Nanobody design against a bacterial endonuclease

Target sequence, possibly one domain of the endonuclease: MSWFVYILECRNQSLYTGMTNDLEKRVNLHRNGKAAAYTRSFGVTGLVYSEACATKSKALKREAQIKK

Starting nanobody (VHH): QVQLQESGGGLVQAGGSLRLSCAASGSLSNVLMYGWYRQAPGKEREFVATIASSGSTNYADSVKGRFTISRDNAKNTVYLQMNSLKPEDTAVYYCAVFLLTDDDGYHLERYWGQGTQVTVSS

This is the structural model for those sequences.
């Protein structure tokens, strides 16, 4: 099972970083306002970055590096 | 410091093509991705296309199938090939680079170019 770290562009020009094991489904939830309060409040304009990670642990570390 | 220089903008008729270039210089270690954004009059800047250091690309829905982002790693240059242009593509186009810096822990920094005007007449 592959894990992904991703970055979304929001309509207020901010960036939202997340991780998931099903990138397409998770991005669609964000686009529909059903994933996080932040992306629901500001809206998603698009997926700007994704990176595959072999394990959940690696994805968590990578997400933390990008979010900070 | 990072500097980005866009070129290739201009006036073109609908249905036409343009190729934008962005030359990047400065401290370019740890590049996560390059991107193109655009801002039309009276609107907020919007994502157009990105290319990751891995080569993976992402596009806004409004430009998929018409625009292609690419890069020349040897020259630190990123390109945007814009085909089948429409009047609604009229905007100032900005190049961006996203760096993952490691000064006091990691954080993402985004640097912008000065922009190049693209005008598509009907």
């Amino acid at each position: 099972m592959s894990w992904f770290v991703y970055i979304l562009e929001c309509r207020n020009q901010s960036l939202y970083t997340g991780m998931t094991n099903d990138l397409e489904k998770r991005v669609n939830l964000h686009r529909n306002g059903k994933a996080a309060a932040y992306t629901r409040s500001f809206g998603v304009t698009g997926l700007v970055y994704s990176e595959a990670c072999a394990t959940k642990s690696k994805a968590l570390k990578r997400e933390a590096q990008i979010k900070k | 410091q990072v500097q980005l220089q866009e070129s290739g903008g201009g006036l073109v008729q609908a249905g036409g093509s343009l190729r934008l270039s962005c030359a990047a210089s400065g401290s370019l270690s740890n590049v996560l991705m390059y991107g193109w954004y655009r801002q039309a009059p009276g609107k907020e800047r919007e994502f157009v296309a990105t290319i990751a250091s891995s080569g993976s690309t992402n596009y806004a829905d409004s430009v998929k199938g018409r625009f292609t982002i690419s890069r020349d790693n040897a020259k630190n240059t990123v390109y945007l090939q814009m085909n089948s242009l429409k009047p609604e593509d009229t905007a100032v186009y900005y190049c961006a680079v996203f760096l993952l810096t490691d000064d006091d822990g990691y954080h993402l920094e985004r640097y912008w170019g000065q922009g190049t005007q693209v005008t598509v007449s009907s």

The site on the target has a strand part and a helical part. The strands supply I7, E9, Q13 to L15, T17 and T45 to S50, the helices supply R62, Q65 and I66, and R11 and K68 lie in loops. Residues are numbered sequentially along each chain, not by an antibody scheme. All structures and binding outcomes here come from computation, not from experiment.

In the starting design, the binder's L32 and M33 (CDR1), F47 (framework) and T50, A52 and N58 (CDR2) cover the target's G46 to Y49. The target's E9 meets the binder's Y37, F47 and R110, while CDR3 also reaches the target's Q13, L15, Q65 and I66. Each trial alters the template, meaning the best design so far, and is compared with it. Changes are always in the binder.

Trial 1 changes T to E at position 50 and A to V at position 52, both in CDR2. T50 lies against the target's V48 and hydrogen-bonds to its backbone, and A52 rests on the target's Y49. The pair is predicted to impair binding severely. The variant has no reliable placement on the target. A charge beside a nonpolar valine, or extra bulk against the tyrosine, could be responsible.

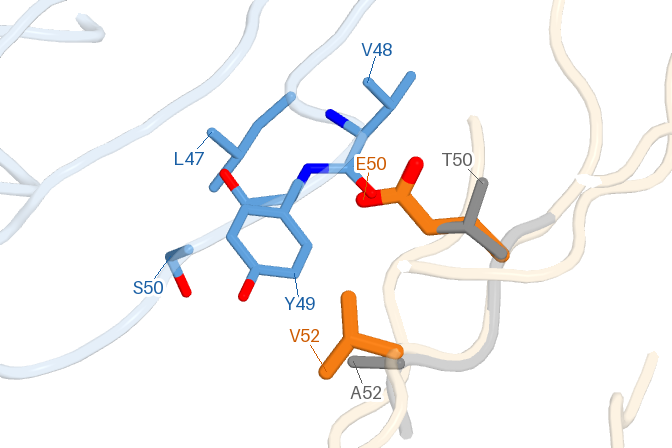
T to E at 50 and A to V at 52, overlaid on the template's pose near the target's L47 to S50, with old side chains gray, new ones orange and target residues blue. The close-ups each come from a single predicted structure, whose polar contacts are dashed; some don't hold up in repeat predictions, and the text doesn't count them.

Trial 2 changes G to A at position 105 and H to Q at position 107, in CDR3. G105 grazes the target's K68, and H107 grazes Q65 and K68. This variant is predicted to bind worse, and its position on the target is uncertain. Such faint contacts do not explain the loss, though replacing a glycine may restrict the shape of the loop.

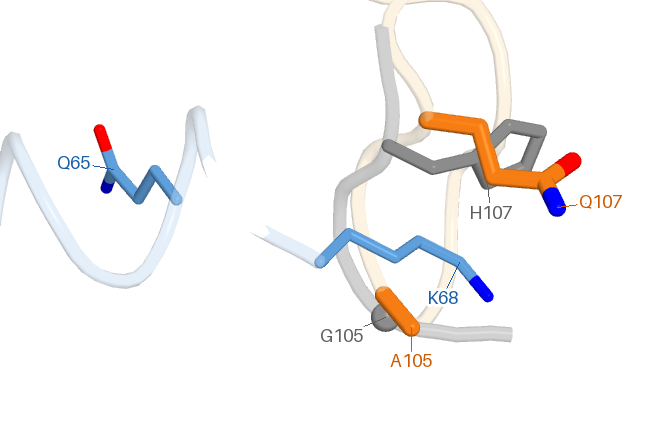
G to A at 105 and H to Q at 107, with the target's Q65 and K68.

Trial 3 changes T to I at position 50 and Y to Q at position 106. T50 holds the backbone of the target's V48, and Y106, in CDR3, leans on the target's Q65. The modelled interface deteriorates, and no dependable pose emerges. Isoleucine lacks the hydroxyl of threonine, so a lost hydrogen bond is a plausible cause, but the change at 106 may contribute.

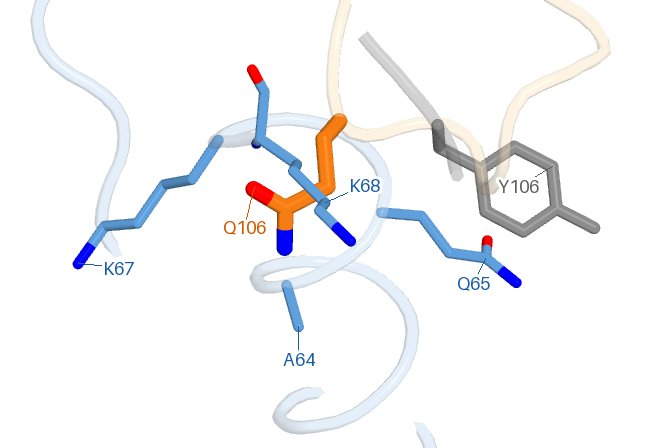
Y to Q at 106, overlaid on the template's pose near the target's A64, Q65, K67 and K68.

Trial 4 changes L to M at position 32, where the CDR1 leucine touches the target's Y49. The change is predicted to be harmless, with no real gain. M32 keeps Y49 and also reaches the target's I66. A flexible nonpolar side chain of similar size apparently serves as well as leucine. The template stays as it is.

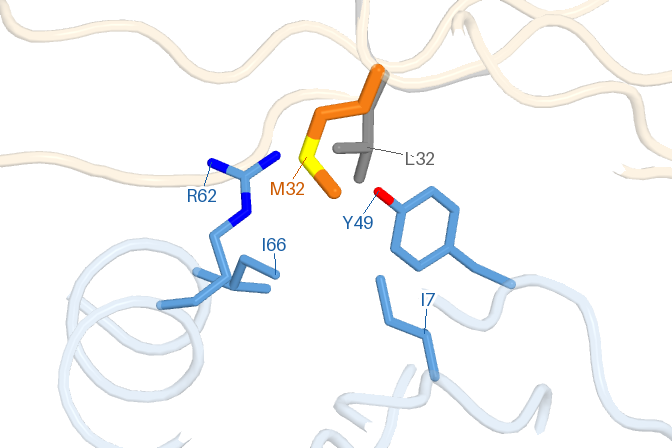
L to M at 32, with the target's I7, Y49, R62 and I66.

Trial 5 changes Y to W at position 106, replacing the ring that leans on the target's Q65. Predicted binding is about the same. W106 touches Q65 just as the tyrosine does, and the larger ring finds no further partner. The change is not kept.

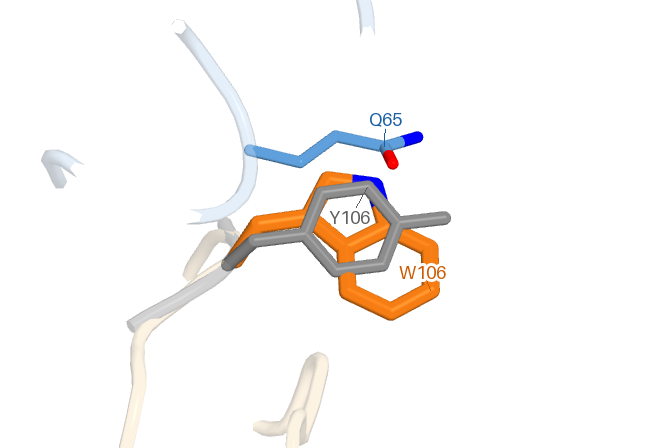
Y to W at 106, with the target's Q65.

Trial 6 changes L to Y at position 100. This CDR3 leucine sits against the target's helical residues Q65 and I66. The change is predicted to destabilize the complex, and the binder can no longer be placed with confidence. As the only change, it suggests that a longer, rigid ring with a polar tip suits this spot less well than leucine.

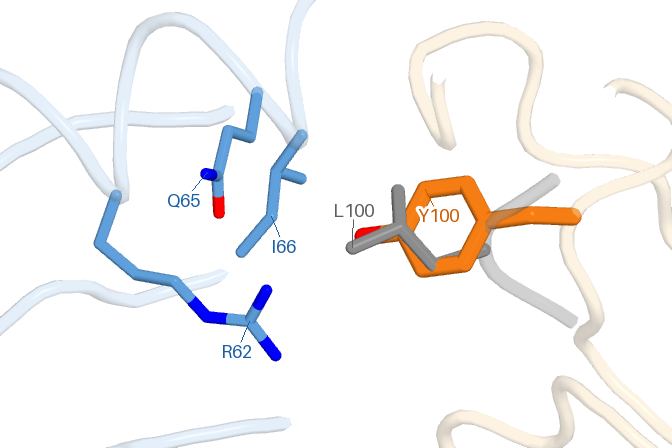
L to Y at 100, with the target's R62, Q65 and I66.

Trial 7 changes M to F at position 33 and N to Y at position 58. M33, in CDR1, covers the target's V48 and Y49, and N58, in CDR2, touches L47 and V48. The modelled interface improves greatly, and this variant becomes the template. F33 keeps the partners of the methionine. Y58 lies along the target's L47, V48 and Y49 and hydrogen-bonds to both the backbone and side chain of S50.

Elsewhere, the binder's L32 reaches the target's I66 and its framework residues E44 and R45 meet Q13, while its R110 loses E9, Q13 and L15. Broad aromatic faces probably cover the strand better, with the tyrosine adding polar anchoring. The new contacts point to Y58, but neither change is tested alone.

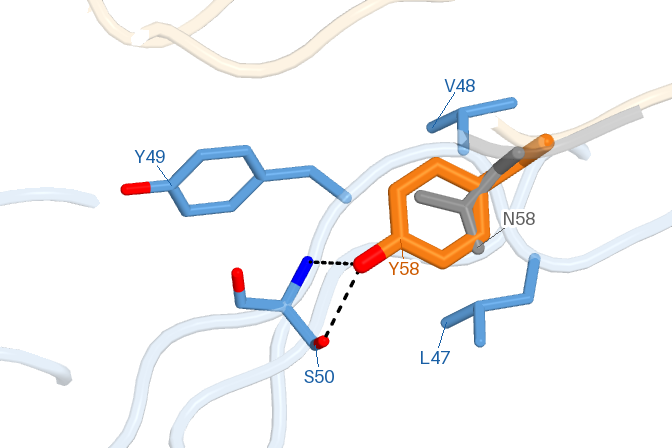
N to Y at 58, with the target's L47, V48, Y49 and S50.

Trial 8 changes L to E at position 108, a CDR3 leucine that only brushes the target's I7, L15 and I66. Binding is predicted to be essentially unchanged, and the template stays. E108 has no lasting contact with the target. The binder's R110 regains E9, Q13 and L15, while its E44 and Y106 lose Q13 and Q65. The leucine seems to contribute little in this template, or these shifts offset its loss.

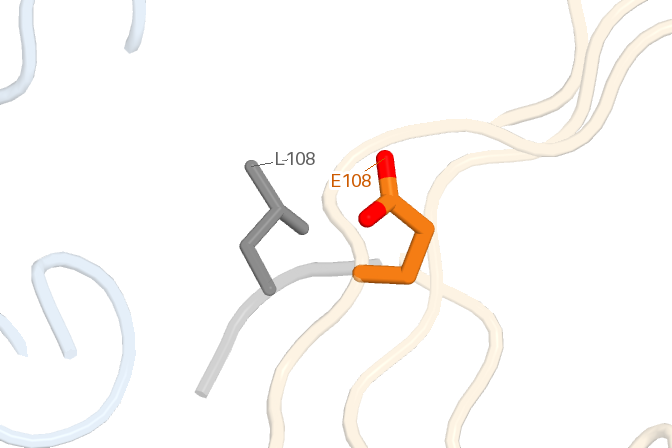
L to E at 108, with the old binder overlaid on the new pose and no target residue near enough to draw.

Trial 9 changes Y to T at position 58 and L to F at position 100. Y58 spans the target's L47 to S50, and L100 touches I66. The variant is predicted to bind far worse. T58 reaches only L47, through side-chain contact and a hydrogen bond to its backbone, while F100 touches Q65 and I66. The binder's R110 regains its salt bridge to E9, which does not make up the difference. Lost coverage of the strand is the likeliest cause, although the ring at 100 may also cost something.

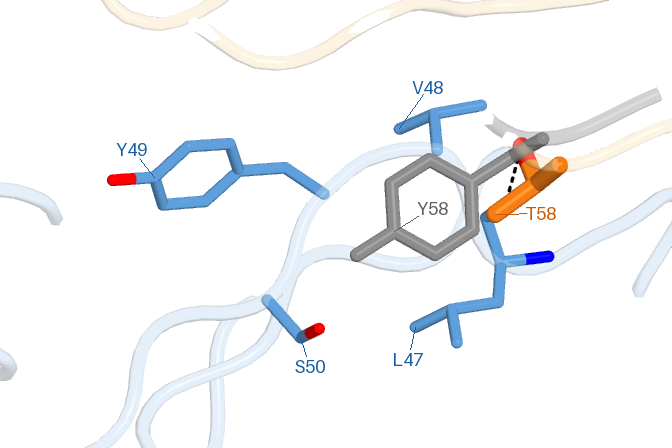
Y to T at 58, with the target's L47, V48, Y49 and S50.

Trial 10 changes Y to Q at position 106 and H to D at position 107. In the template these residues rest on the target's Q65 and K68, respectively. Together the changes are predicted to be harmful. Q106 still touches Q65, but D107 only skims K68 and forms no salt bridge despite its opposite charge. The weaker contact may matter, though the two effects cannot be separated.

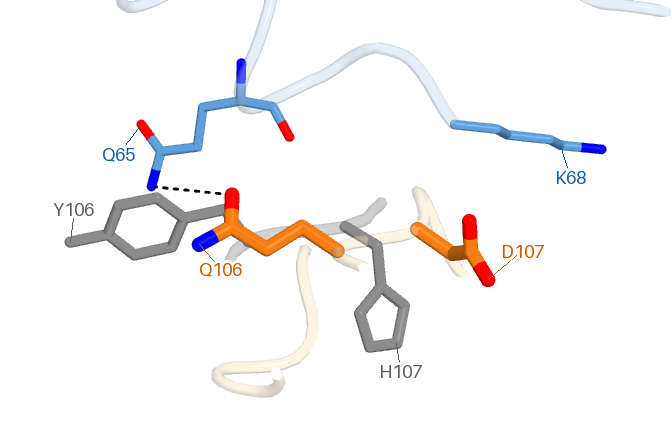
Y to Q at 106 and H to D at 107, with the target's Q65 and K68.

Trial 11 changes F to R at position 33 and L to Y at position 108. F33 covers the target's V48 and Y49, and L108 lightly touches I7, L15 and I66. The complex is predicted to be strongly destabilized, with no trustworthy pose. Arginine would bring a charge onto a largely nonpolar patch, which is a likely cost. Position 108 tolerates glutamate, but that does not show that it has room for a ring.

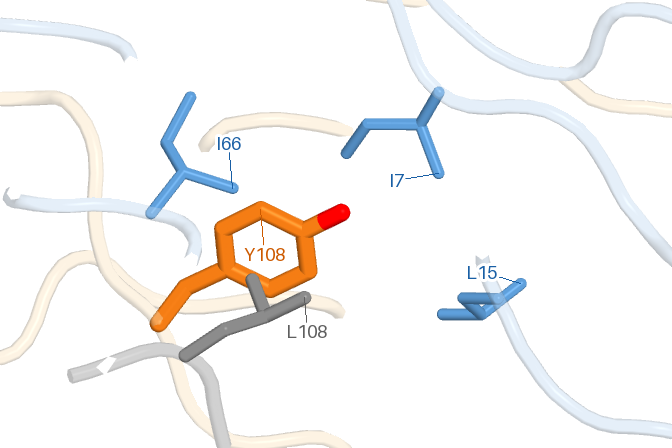
L to Y at 108, overlaid on the template's pose near the target's I7, L15 and I66.

Trial 12 changes L to A at position 100 and Y to I at position 106, the residues that meet the target's I66 and Q65. Predicted binding is much worse, and the binder finds no well-defined position. Alanine is probably too short to cover I66, and a branched residue at 106 might also disturb the loop.

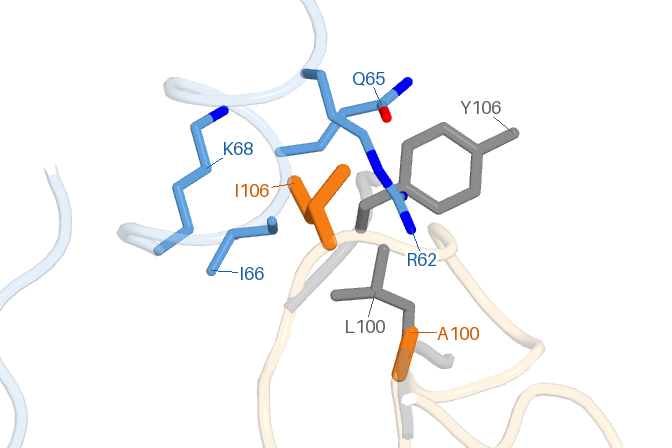
L to A at 100 and Y to I at 106, with the target's R62, Q65, I66 and K68.

Trial 13 changes Y to V at position 58 and H to Y at position 107. Y58 lies along the target's strand and bonds to S50, and H107 touches K68. The modelled interface deteriorates sharply, leaving the pose unresolved. Valine has neither the reach nor the hydroxyl of tyrosine. This agrees with trial 9, although here too a second change may share the blame.

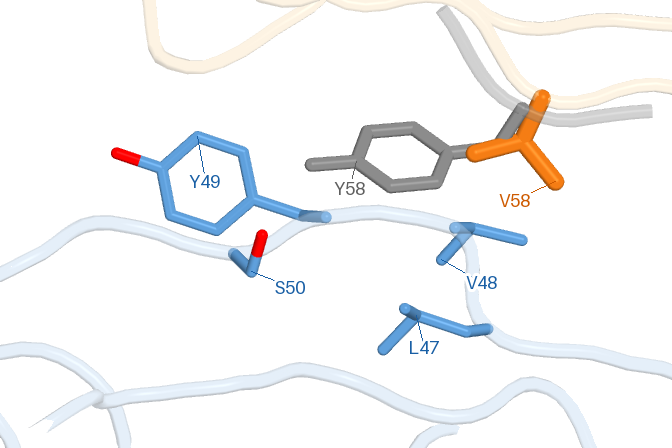
Y to V at 58, with the target's L47, V48, Y49 and S50.

Trial 14 changes F to V at position 98 and Y to G at position 106, both in CDR3. F98 presses on the target's L15, and Y106 on Q65. The pair is predicted to improve binding and is carried into the template. V98 now only grazes L15, and G106 only grazes Q65 and K68.

Elsewhere, the binder's L108 settles against the target's I66, its F47 reaches G46, and its R110 recovers the salt bridge to E9. The binder's L32 loses I66, and its E44 and R45 lose Q13. Removing bulk may let CDR3 seat differently, but the gain cannot be assigned to either change.

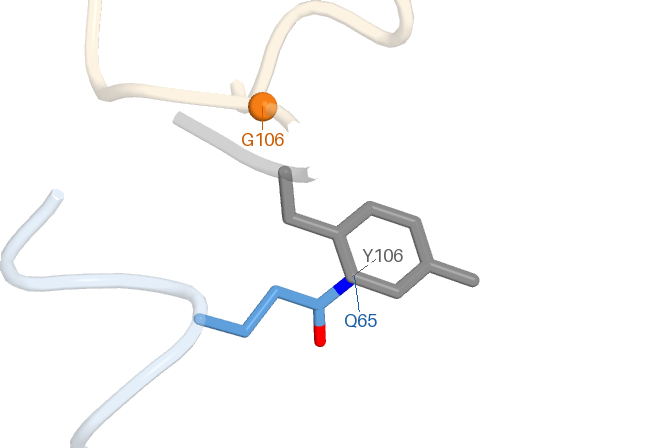
Y to G at 106, with the target's Q65.

Trial 15 changes L to A at position 32 and V to T at position 98. L32 touches the target's Y49, and V98 sits at the edge of L15. These changes are predicted to be very harmful, and no credible pose remains. Alanine offers Y49 little surface, and threonine puts a hydroxyl near a leucine, so either could weaken nonpolar contact.

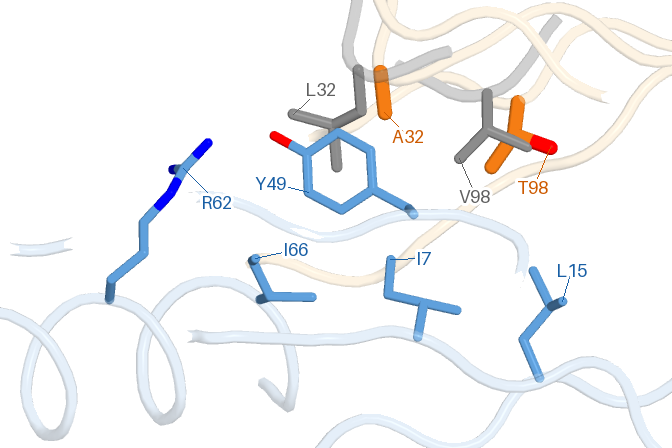
L to A at 32 and V to T at 98, with the target's I7, L15, Y49, R62 and I66.

Trial 16 changes G to L at position 105 and R to F at position 110. G105 is in faint contact with the target's K68. R110, in CDR3, forms a salt bridge with the target's E9, hydrogen-bonds to the backbone of Q13 and lies against L15. The variant is predicted to bind much worse. L105 still only grazes K68, and F110 keeps L15 alone.

The binder's Y37 also loses its side-chain packing against E9, and new contacts, including a salt bridge from the binder's D61 to the target's R31, do not compensate. Leaving E9 without its charged partner is a likely cause, though losing the glycine may matter too.

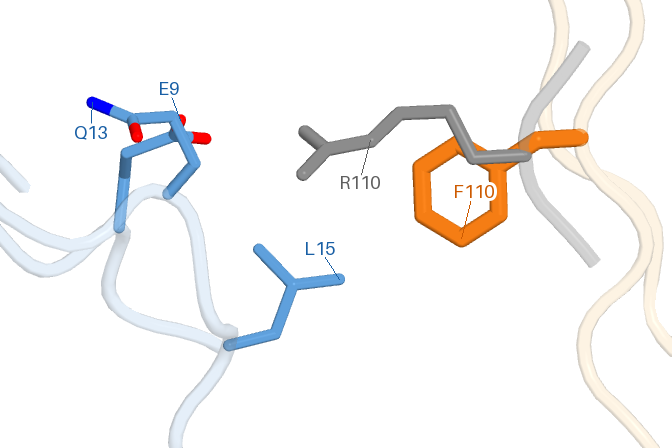
R to F at 110, with the target's E9, Q13 and L15.

Trial 17 changes L to I at position 32 and V to Y at position 98. L32 rests on the target's Y49, and V98 is just within reach of L15. This combination is predicted to impair binding heavily. I32 keeps Y49 and Y98 makes fuller contact with L15, but the binder's R110 loses both L15 and its salt bridge to E9. The binder's R45 gains a backbone hydrogen bond to Q13. The tyrosine may crowd out the arginine, although phenylalanine at 98 coexists with those R110 contacts in the starting design, and the branching at 32 could also be at fault.

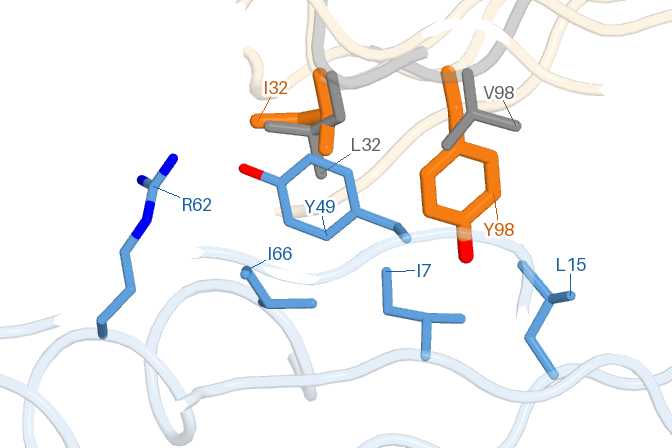
L to I at 32 and V to Y at 98, with the target's I7, L15, Y49, R62 and I66.

Trial 18 changes E to R at position 109, a CDR3 residue with no sustained target contact. The change is predicted to stabilize the complex and is kept. R109 has no sustained contact either, but the binder's neighboring L108 now lies against the target's I7. The contacts do not really explain the gain, which may come indirectly through the shape of the loop.

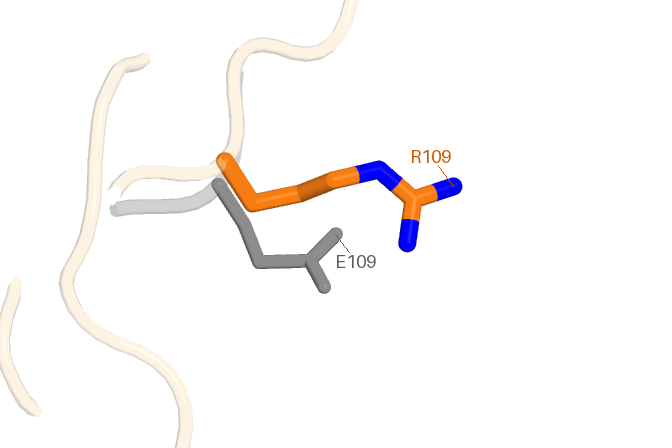
E to R at 109, with no target residue near enough to draw.

The best design overall comes from trial 18 and carries F33, Y58, V98, G106 and R109. It has a confidently modelled interface and is predicted to bind far better than the starting design.

Final sequence: QVQLQESGGGLVQAGGSLRLSCAASGSLSNVLFYGWYRQAPGKEREFVATIASSGSTYYADSVKGRFTISRDNAKNTVYLQMNSLKPEDTAVYYCAVVLLTDDDGGHLRRYWGQGTQVTVSS

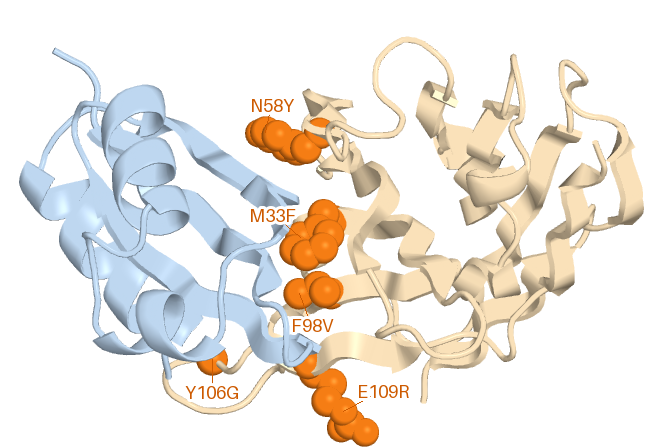
The whole final complex, with the target pale blue, the binder pale orange and the side chains that differ from the start as orange spheres.

The predictions favor a binder that covers the target's L47 to S50 strand with aromatic and nonpolar side chains. That means phenylalanine at binder position 33, tyrosine at 58 to reach and hydrogen-bond to S50, and leucine or methionine at 32. The small T50 and A52 complete this surface. Around the target's E9, the favored design keeps the binder's Y37 for a hydrogen bond, F47 for packing and R110 for a salt bridge. Its leucines at 100 and 108 cover the target's I66, with L108 also reaching I7 and L15. Elsewhere in CDR3, the predictions favor valine at 98 together with glycine at 106, and arginine at 109.

They disfavor tyrosine at binder position 100. They also count against short side chains at 32, 58 and 100, charges at 33 and 50, threonine or tyrosine at 98, and replacing G105, H107 or R110, though these warnings all rest on paired changes.